User: A small helical binder covers a patch of helix and flanking loops on its target, the mercuric transport protein periplasmic component from Alphaproteobacteria.

Target: MKKLLILGTGLLVSGVGSSFAAEQKVTLSVPGMYCASCPFIVKGAISRLDGIVSVSADADLRQAVVVFEDTATSLDDILLATKNAGYESELLLADEE

Starting binder: SLRERAERILREAREQGLPEARTNVQLLEIYLNNGELYEDEPELFEFVEEAVEDLRERIAAQQ

Predicted structure:
């Protein structure tokens, strides 16, 4: 009894698109972040987005650092979130992970 | 409790439209929605207490 086994057409190789969710790290200038409580608001606004890995905010520097998955969200989404919270921001530095 | 006061004051502030109180409204929203994320930052609760009192005073001043 000989069965014709389907050779695994196993080139369903997903590795072709190596643009999997990549973490991006951006540093934003947030000039409106004047007060000691302002960082809580900035962090909260960004953290509600899907795909945020981490966020920190520093009122002394007027900067926020965001690590995110670029397939789930984008820099434009993050900038819009801070703008909508009343803390309009702009890109200062972009690093790759 | 602080949470109960924050919920009540936030609702009243939203109904009355207190435009110059946005930061304090936002602090209450953060505390109520995401307070567990800030357990290592106890200063948030002090700012929330101040925000509750400030909004209470503003609401009273409009009446």
């Amino acid at each position: 009894m000989k069965k014709l086994l389907i050779l695994g057409t196993g080139l369903l190789v997903s590795g072709v698109g190596s643009s999997f969710a990549a973490e991006q790290k951006v540093t934003l200038s947030v000039p409106g972040m004047y007060c000691a409580s302002c960082p809580f608001i900035v962090k909260g606004a960004i953290s509600r987005l899907d795909g945020i890995v981490s966020v920190s905010a520093d009122a002394d520097l007027r900067q926020a650092v965001v690590v995110f998955e670029d397939t789930a969200t984008s820099l434009d989404d993050i900038l819009l979130a801070t703008k909508n919270a009343g803390y309009e921001s702009e890109l200062l530095l972009a690093d790759e992970e | 409790s602080l949470r109960e006061r924050a919920e009540r004051i936030l609702r009243e502030a939203r109904e009355q439209g207190l435009p110059e109180a946005r930061t304090n409204v936002q602090l209450l929203e953060i505390y109520l929605n995401n307070g567990e994320l800030y357990e290592d930052e106890p200063e948030l609760f002090e700012f929330v207490e101040e925000a509750v009192e400030d909004l209470r005073e503003r609401i009273a001043a409009q009446q």

How do they meet?

Model: The binder's second helix lies along target S37 and I41 and reaches the backbone of N84 and A85, while the following loop and third helix gather around target F40. All structures and binding effects here are model predictions, not experimental findings. Each mutant is made from and compared with the baseline, the best design so far.

User: What does Y38H with E41R do?

Model: Both binder loop residues rest against target F40. Y38 also hydrogen-bonds to the backbone of target F40 and G44, and E41 forms a salt bridge with target K43. The calculation strongly disfavors this mutant and finds no reliable pose. Histidine may fall short of the backbone and arginine may repel K43, but their effects cannot be separated.

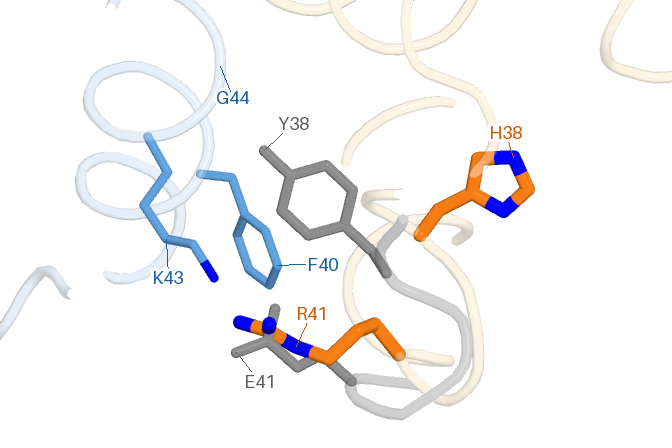
Binder swaps Y38H and E41R near target F40, K43 and G44, with old side chains gray, new ones orange and target residues blue. Only one of the repeated predictions is pictured each time, with dashes for its possible hydrogen bonds; the text follows the consensus of the predictions, so the two can differ.

User: And Q26F?

Model: Q26, in the binder's second helix, touches target I41 and hydrogen-bonds to the backbone of target A85. The swap is predicted to diminish binding. Its placement is uncertain, but phenylalanine's inability to make that bond is a plausible cause.

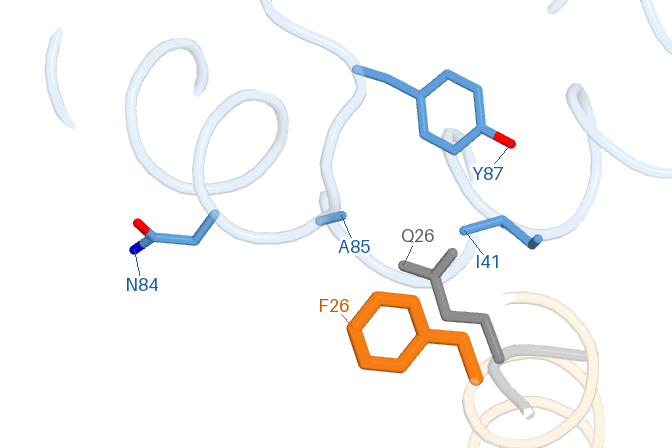
Q26F beside target I41, N84, A85 and Y87.

User: What about I30F?

Model: Binder I30, one turn along the helix, also leans on target I41. Phenylalanine is disfavored by the calculation. No dependable pose emerges, so a ring too bulky for the space is only a guess.

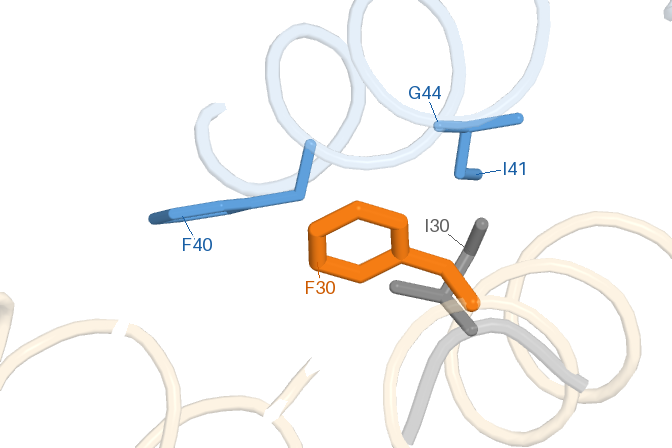
I30F with target F40, I41 and G44.

User: How does L44A fare?

Model: L44, in the binder's third helix, lies against target F40. Predicted binding is about the same, so the baseline stays. Alanine still reaches F40, which may explain the tolerance, although binder L27 loses target S37 and binder Y38 loses its bond to target G44.

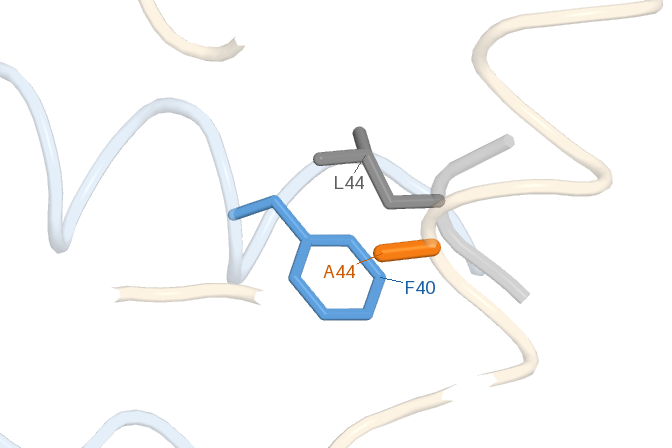
L44A next to target F40.

User: What if R22L and Q26V come together?

Model: Binder R22, in the second helix, hydrogen-bonds to the backbone of target N84, while Q26 bonds to target A85 and touches I41. The pair is predicted to diminish binding sharply, and the binder cannot be placed with confidence. Neither new side chain can hydrogen-bond, which may loosen this end of the helix.

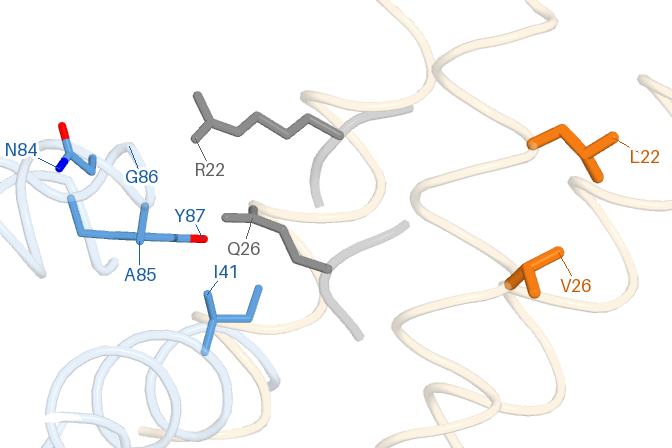
R22L and Q26V, overlaid on the earlier design's pose, with target I41, N84, A85, G86 and Y87.

User: And R22F with L27Q?

Model: Besides R22 and its backbone bond, this replaces binder L27, which sits against target S37 and I41. The calculation heavily disfavors the mutant, leaving its pose unresolved. Polar glutamine may suit the surface around I41 poorly, though neither swap is tested alone.

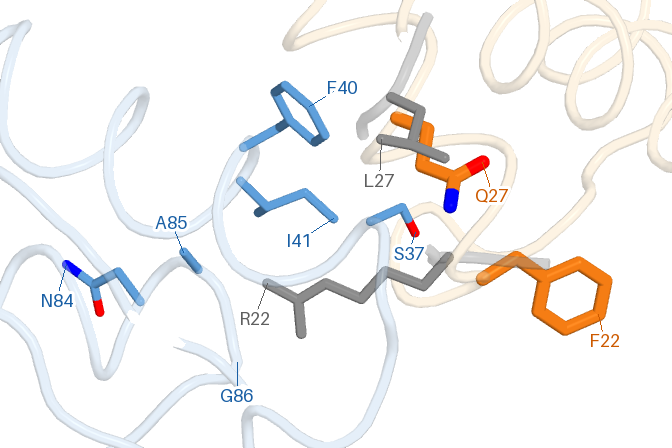
R22F and L27Q, overlaid on the earlier design's pose, with target S37, F40, I41 and N84.

User: What does N33Y do?

Model: N33, late in the binder's second helix, has no steady partner on the target. Tyrosine is predicted to diminish binding greatly. There is no trustworthy pose and no old contact to lose, so the contacts leave this unexplained.

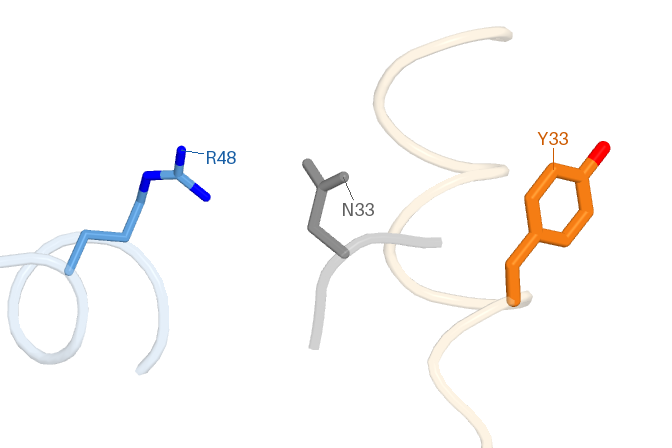
N33Y, overlaid on the earlier design's pose, near target R48.

User: How about R22V?

Model: This replaces the binder arginine that bonds to target N84. The calculation is essentially indifferent, and the baseline stands. Valine makes no lasting contact, while binder Y38 gains one with target K43. The N84 bond thus seems dispensable, which casts suspicion on Q26V and L27Q in the earlier pairs without proving their role.

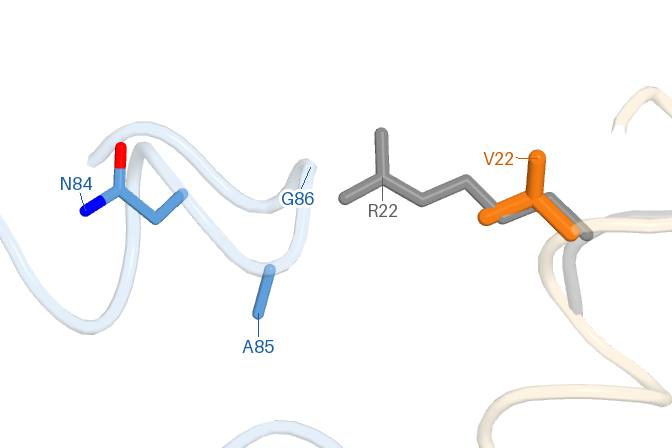
R22V beside target N84, A85 and G86.

User: What happens with L44F?

Model: The binder's leucine touches only target F40. Phenylalanine is favored by the calculation, and this mutant becomes the baseline. The partner is still F40, so the gain may come from a better fit between two aromatic rings.

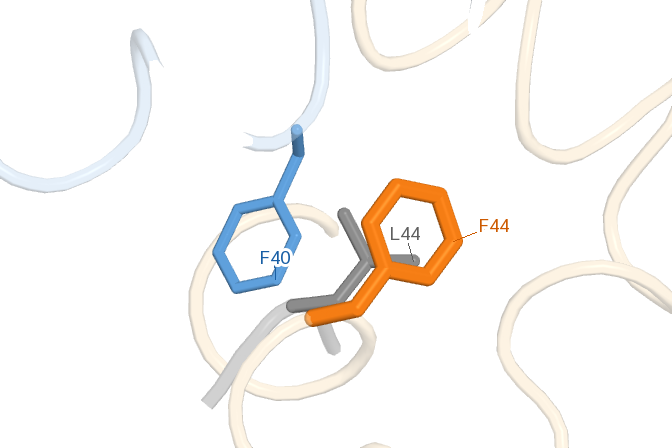
L44F next to target F40.

User: And N33E?

Model: Binder N33 still lacks a stable target contact. The swap is predicted to boost binding and joins L44F in the baseline. Glutamate forms a salt bridge with target R48, suggesting that a complementary charge helps where tyrosine does not.

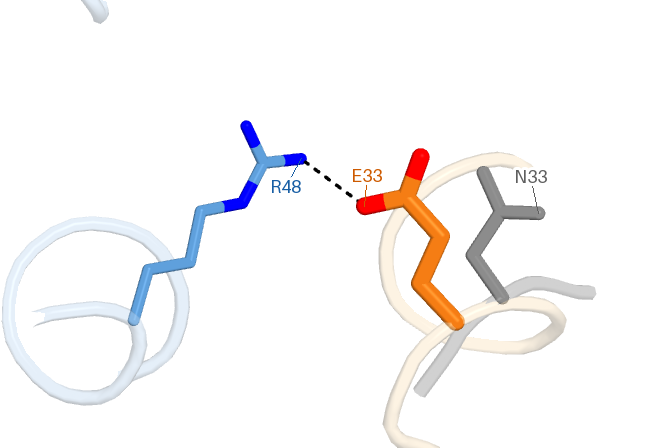
N33E near target R48.

User: What about Q26L?

Model: Binder Q26 both touches target I41 and bonds to the A85 backbone. The calculation disfavors leucine. It preserves the I41 contact but loses the hydrogen bond, so glutamine's amide probably supplies something that packing alone cannot.

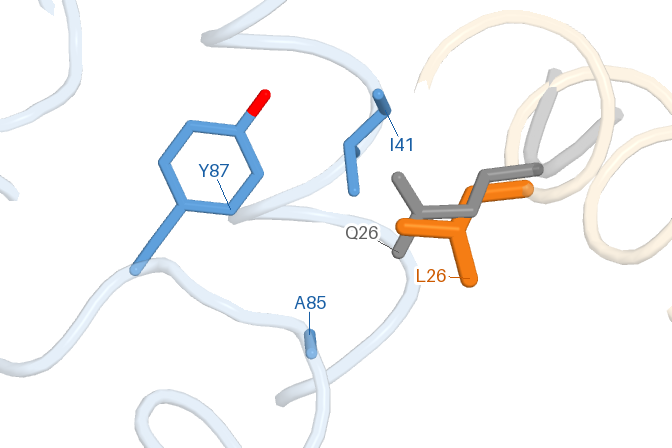
Q26L with target I41, A85 and Y87.

User: How does F47W compare?

Model: F47, in the binder's third helix, covers target A36, S37 and F40. Predicted binding hardly moves, and the swap is not kept. Tryptophan meets the same residues, so its larger ring apparently adds little.

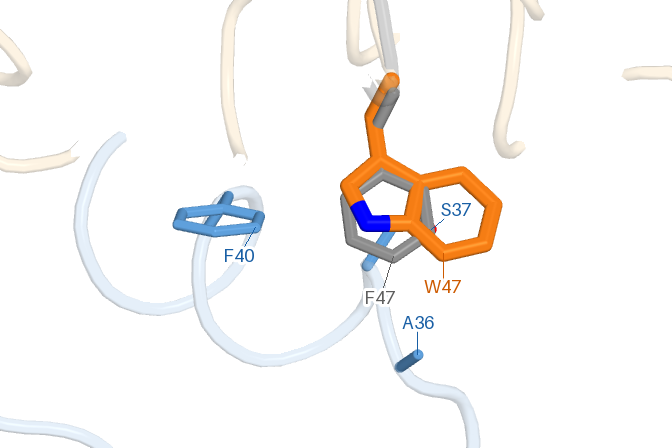
F47W beside target A36, S37 and F40.

User: What about Q26F combined with I30V?

Model: In this baseline, binder Q26 engages target I41 and A85, and binder I30 touches target I41 and G44. The mutant is strongly disfavored by the calculation. F26 lies against I41 and A85 without the hydrogen bond, and the shorter V30 retains only G44. Binder R22 also loses its bond to target N84, and binder L37 leaves target S47. These losses probably compound one another.

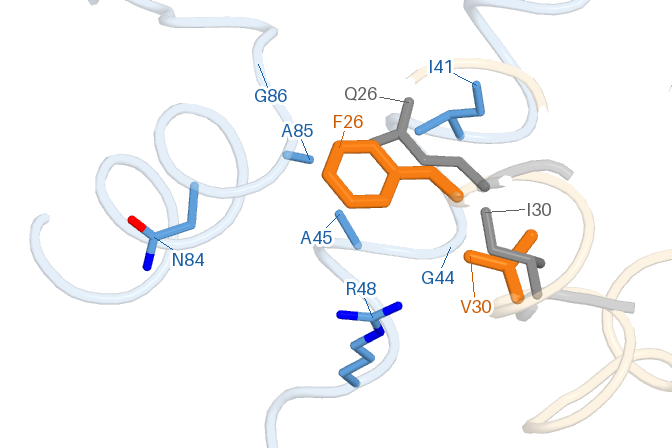
Q26F and I30V with target I41, G44, N84 and A85.

User: And E33D?

Model: Binder E33 makes the salt bridge to target R48. Aspartate comes out about even in the calculation, so glutamate stays. The shorter side chain only grazes R48, hinting that nearby negative charge matters more than a close bridge.

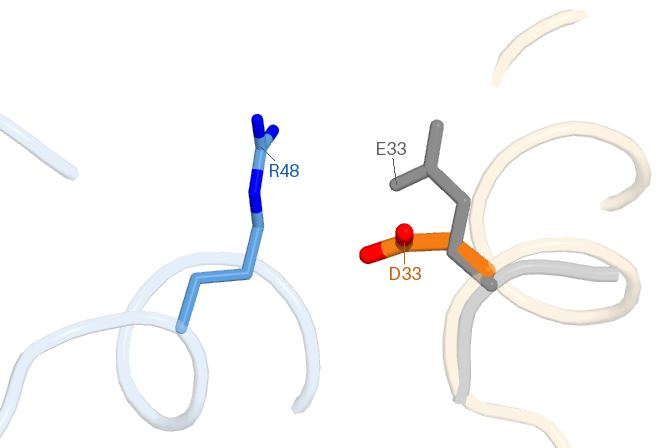
E33D near target R48.

User: What do Q26Y and Y38L do together?

Model: Both binder residues bond to the target backbone, Q26 at A85 and Y38 at F40 and G44, and between them they touch target I41, F40 and K43. A large drop in binding is predicted. Y26 contacts I41 and A85 without bonding, and L38 merely brushes F40 and G44. Binder R22, L27 and L37 also lose their links to target N84, S37 and K43, respectively. Removing hydrogen bonds at both ends of the patch likely unsettles the interface.

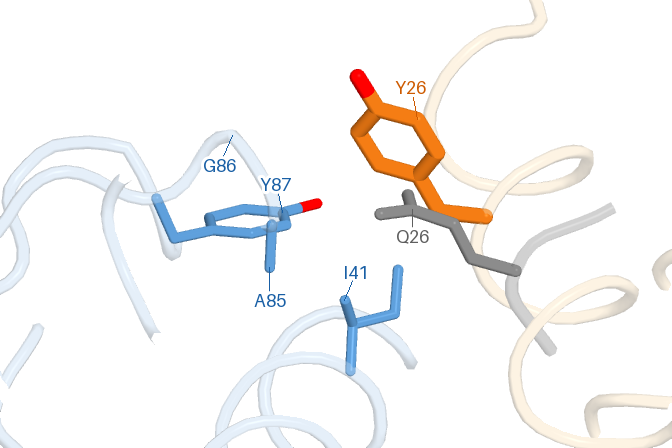
Q26Y beside target I41, A85, G86 and Y87.

User: How about N34M with F47R?

Model: N34, in the binder's loop, only skims target S47, while binder F47 covers target A36, S37 and F40. The calculation favors the pair, and both swaps enter the baseline. M34 settles against target G44 and R48, and R47 retains A36 and F40. Binder E43 gains target F40, though binder L27 loses target I41 and L37 loses target S47. Methionine's added packing may be the reason, but no mutant isolates it.

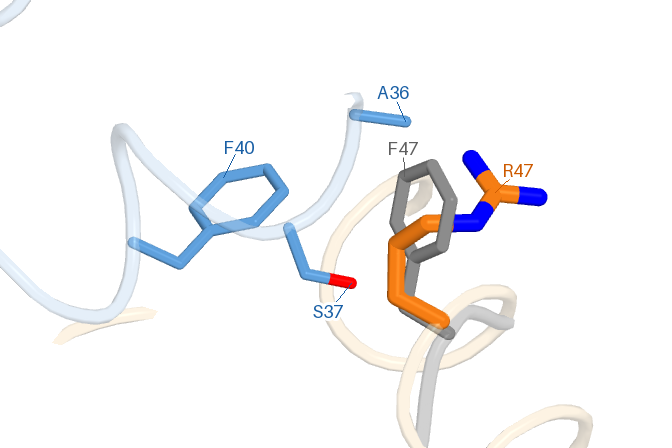
F47R with target A36, S37 and F40.

User: And E33Y with E43F?

Model: Binder E33 lies against target R48 and pairs with its charge, while E43, in the third helix, touches target F40. These swaps are predicted to diminish binding severely, with no clear pose. Losing the charge pair may contribute, and tyrosine at 33 is also disfavored on its own in the starting binder, but E43F's share is unknown.

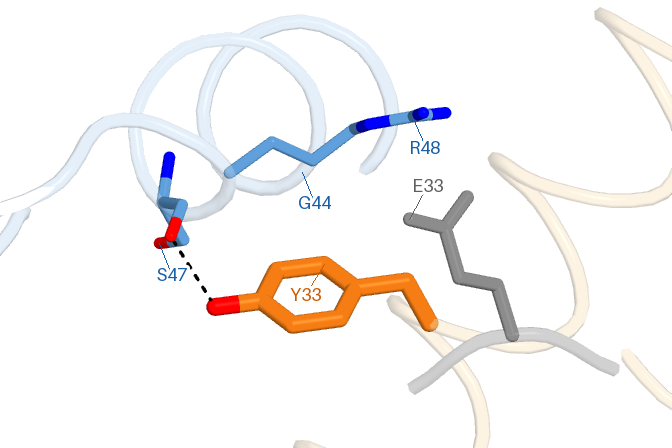
E33Y near target G44, S47 and R48.

User: What does F44I do?

Model: Binder F44 rests on target F40. Isoleucine is strongly disfavored by the calculation, which cannot settle on a pose. Since alanine and leucine are both tolerated here, losing the ring seems an incomplete explanation. Isoleucine's branching next to the backbone may fit this helical site poorly.

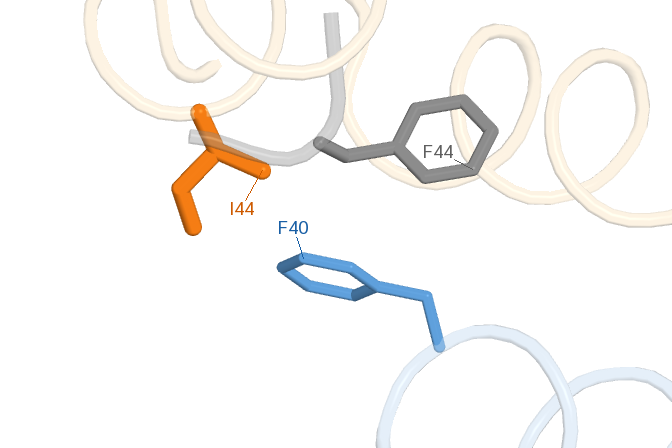
F44I, overlaid on the earlier design's pose, next to target F40.

User: Which design ranks highest overall?

Model: The one carrying N33E, N34M, L44F and F47R. Its interface is confidently modelled, and the calculation favors it far above the start.

Final binder: SLRERAERILREAREQGLPEARTNVQLLEIYLEMGELYEDEPEFFERVEEAVEDLRERIAAQQ

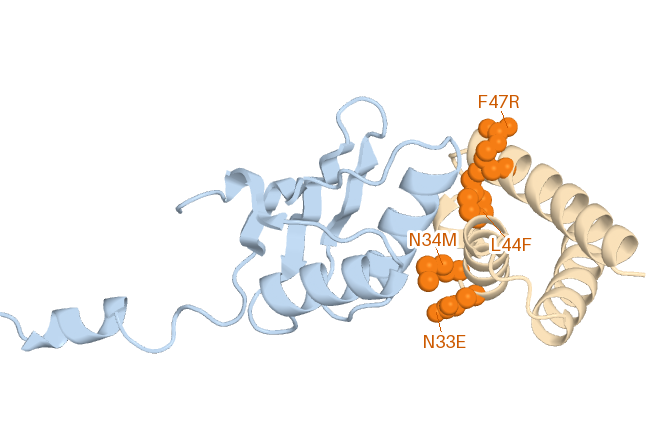
The whole final complex, with the target pale blue, the binder pale orange and side chains that differ from the start as orange spheres.

User: So what does this target want from a binder?

Model: The predictions favor close packing around target F40 and I41, flanked by hydrogen bonds to the target backbone. On the binder, that means phenylalanine at 44, isoleucine at 30 and glutamine at 26. They also support keeping L27, Y38 for its backbone bonds and E41 opposite target K43, though that evidence comes only from paired swaps. Near target R48, they favor an acidic side chain at binder position 33. Methionine at 34 and arginine at 47 are favored as a pair.

Binder positions 22 and 47 look more permissive, accepting valine and tryptophan respectively. The predictions argue against hydrophobic replacements at 26, phenylalanine at 30, tyrosine at 33 and isoleucine at 44.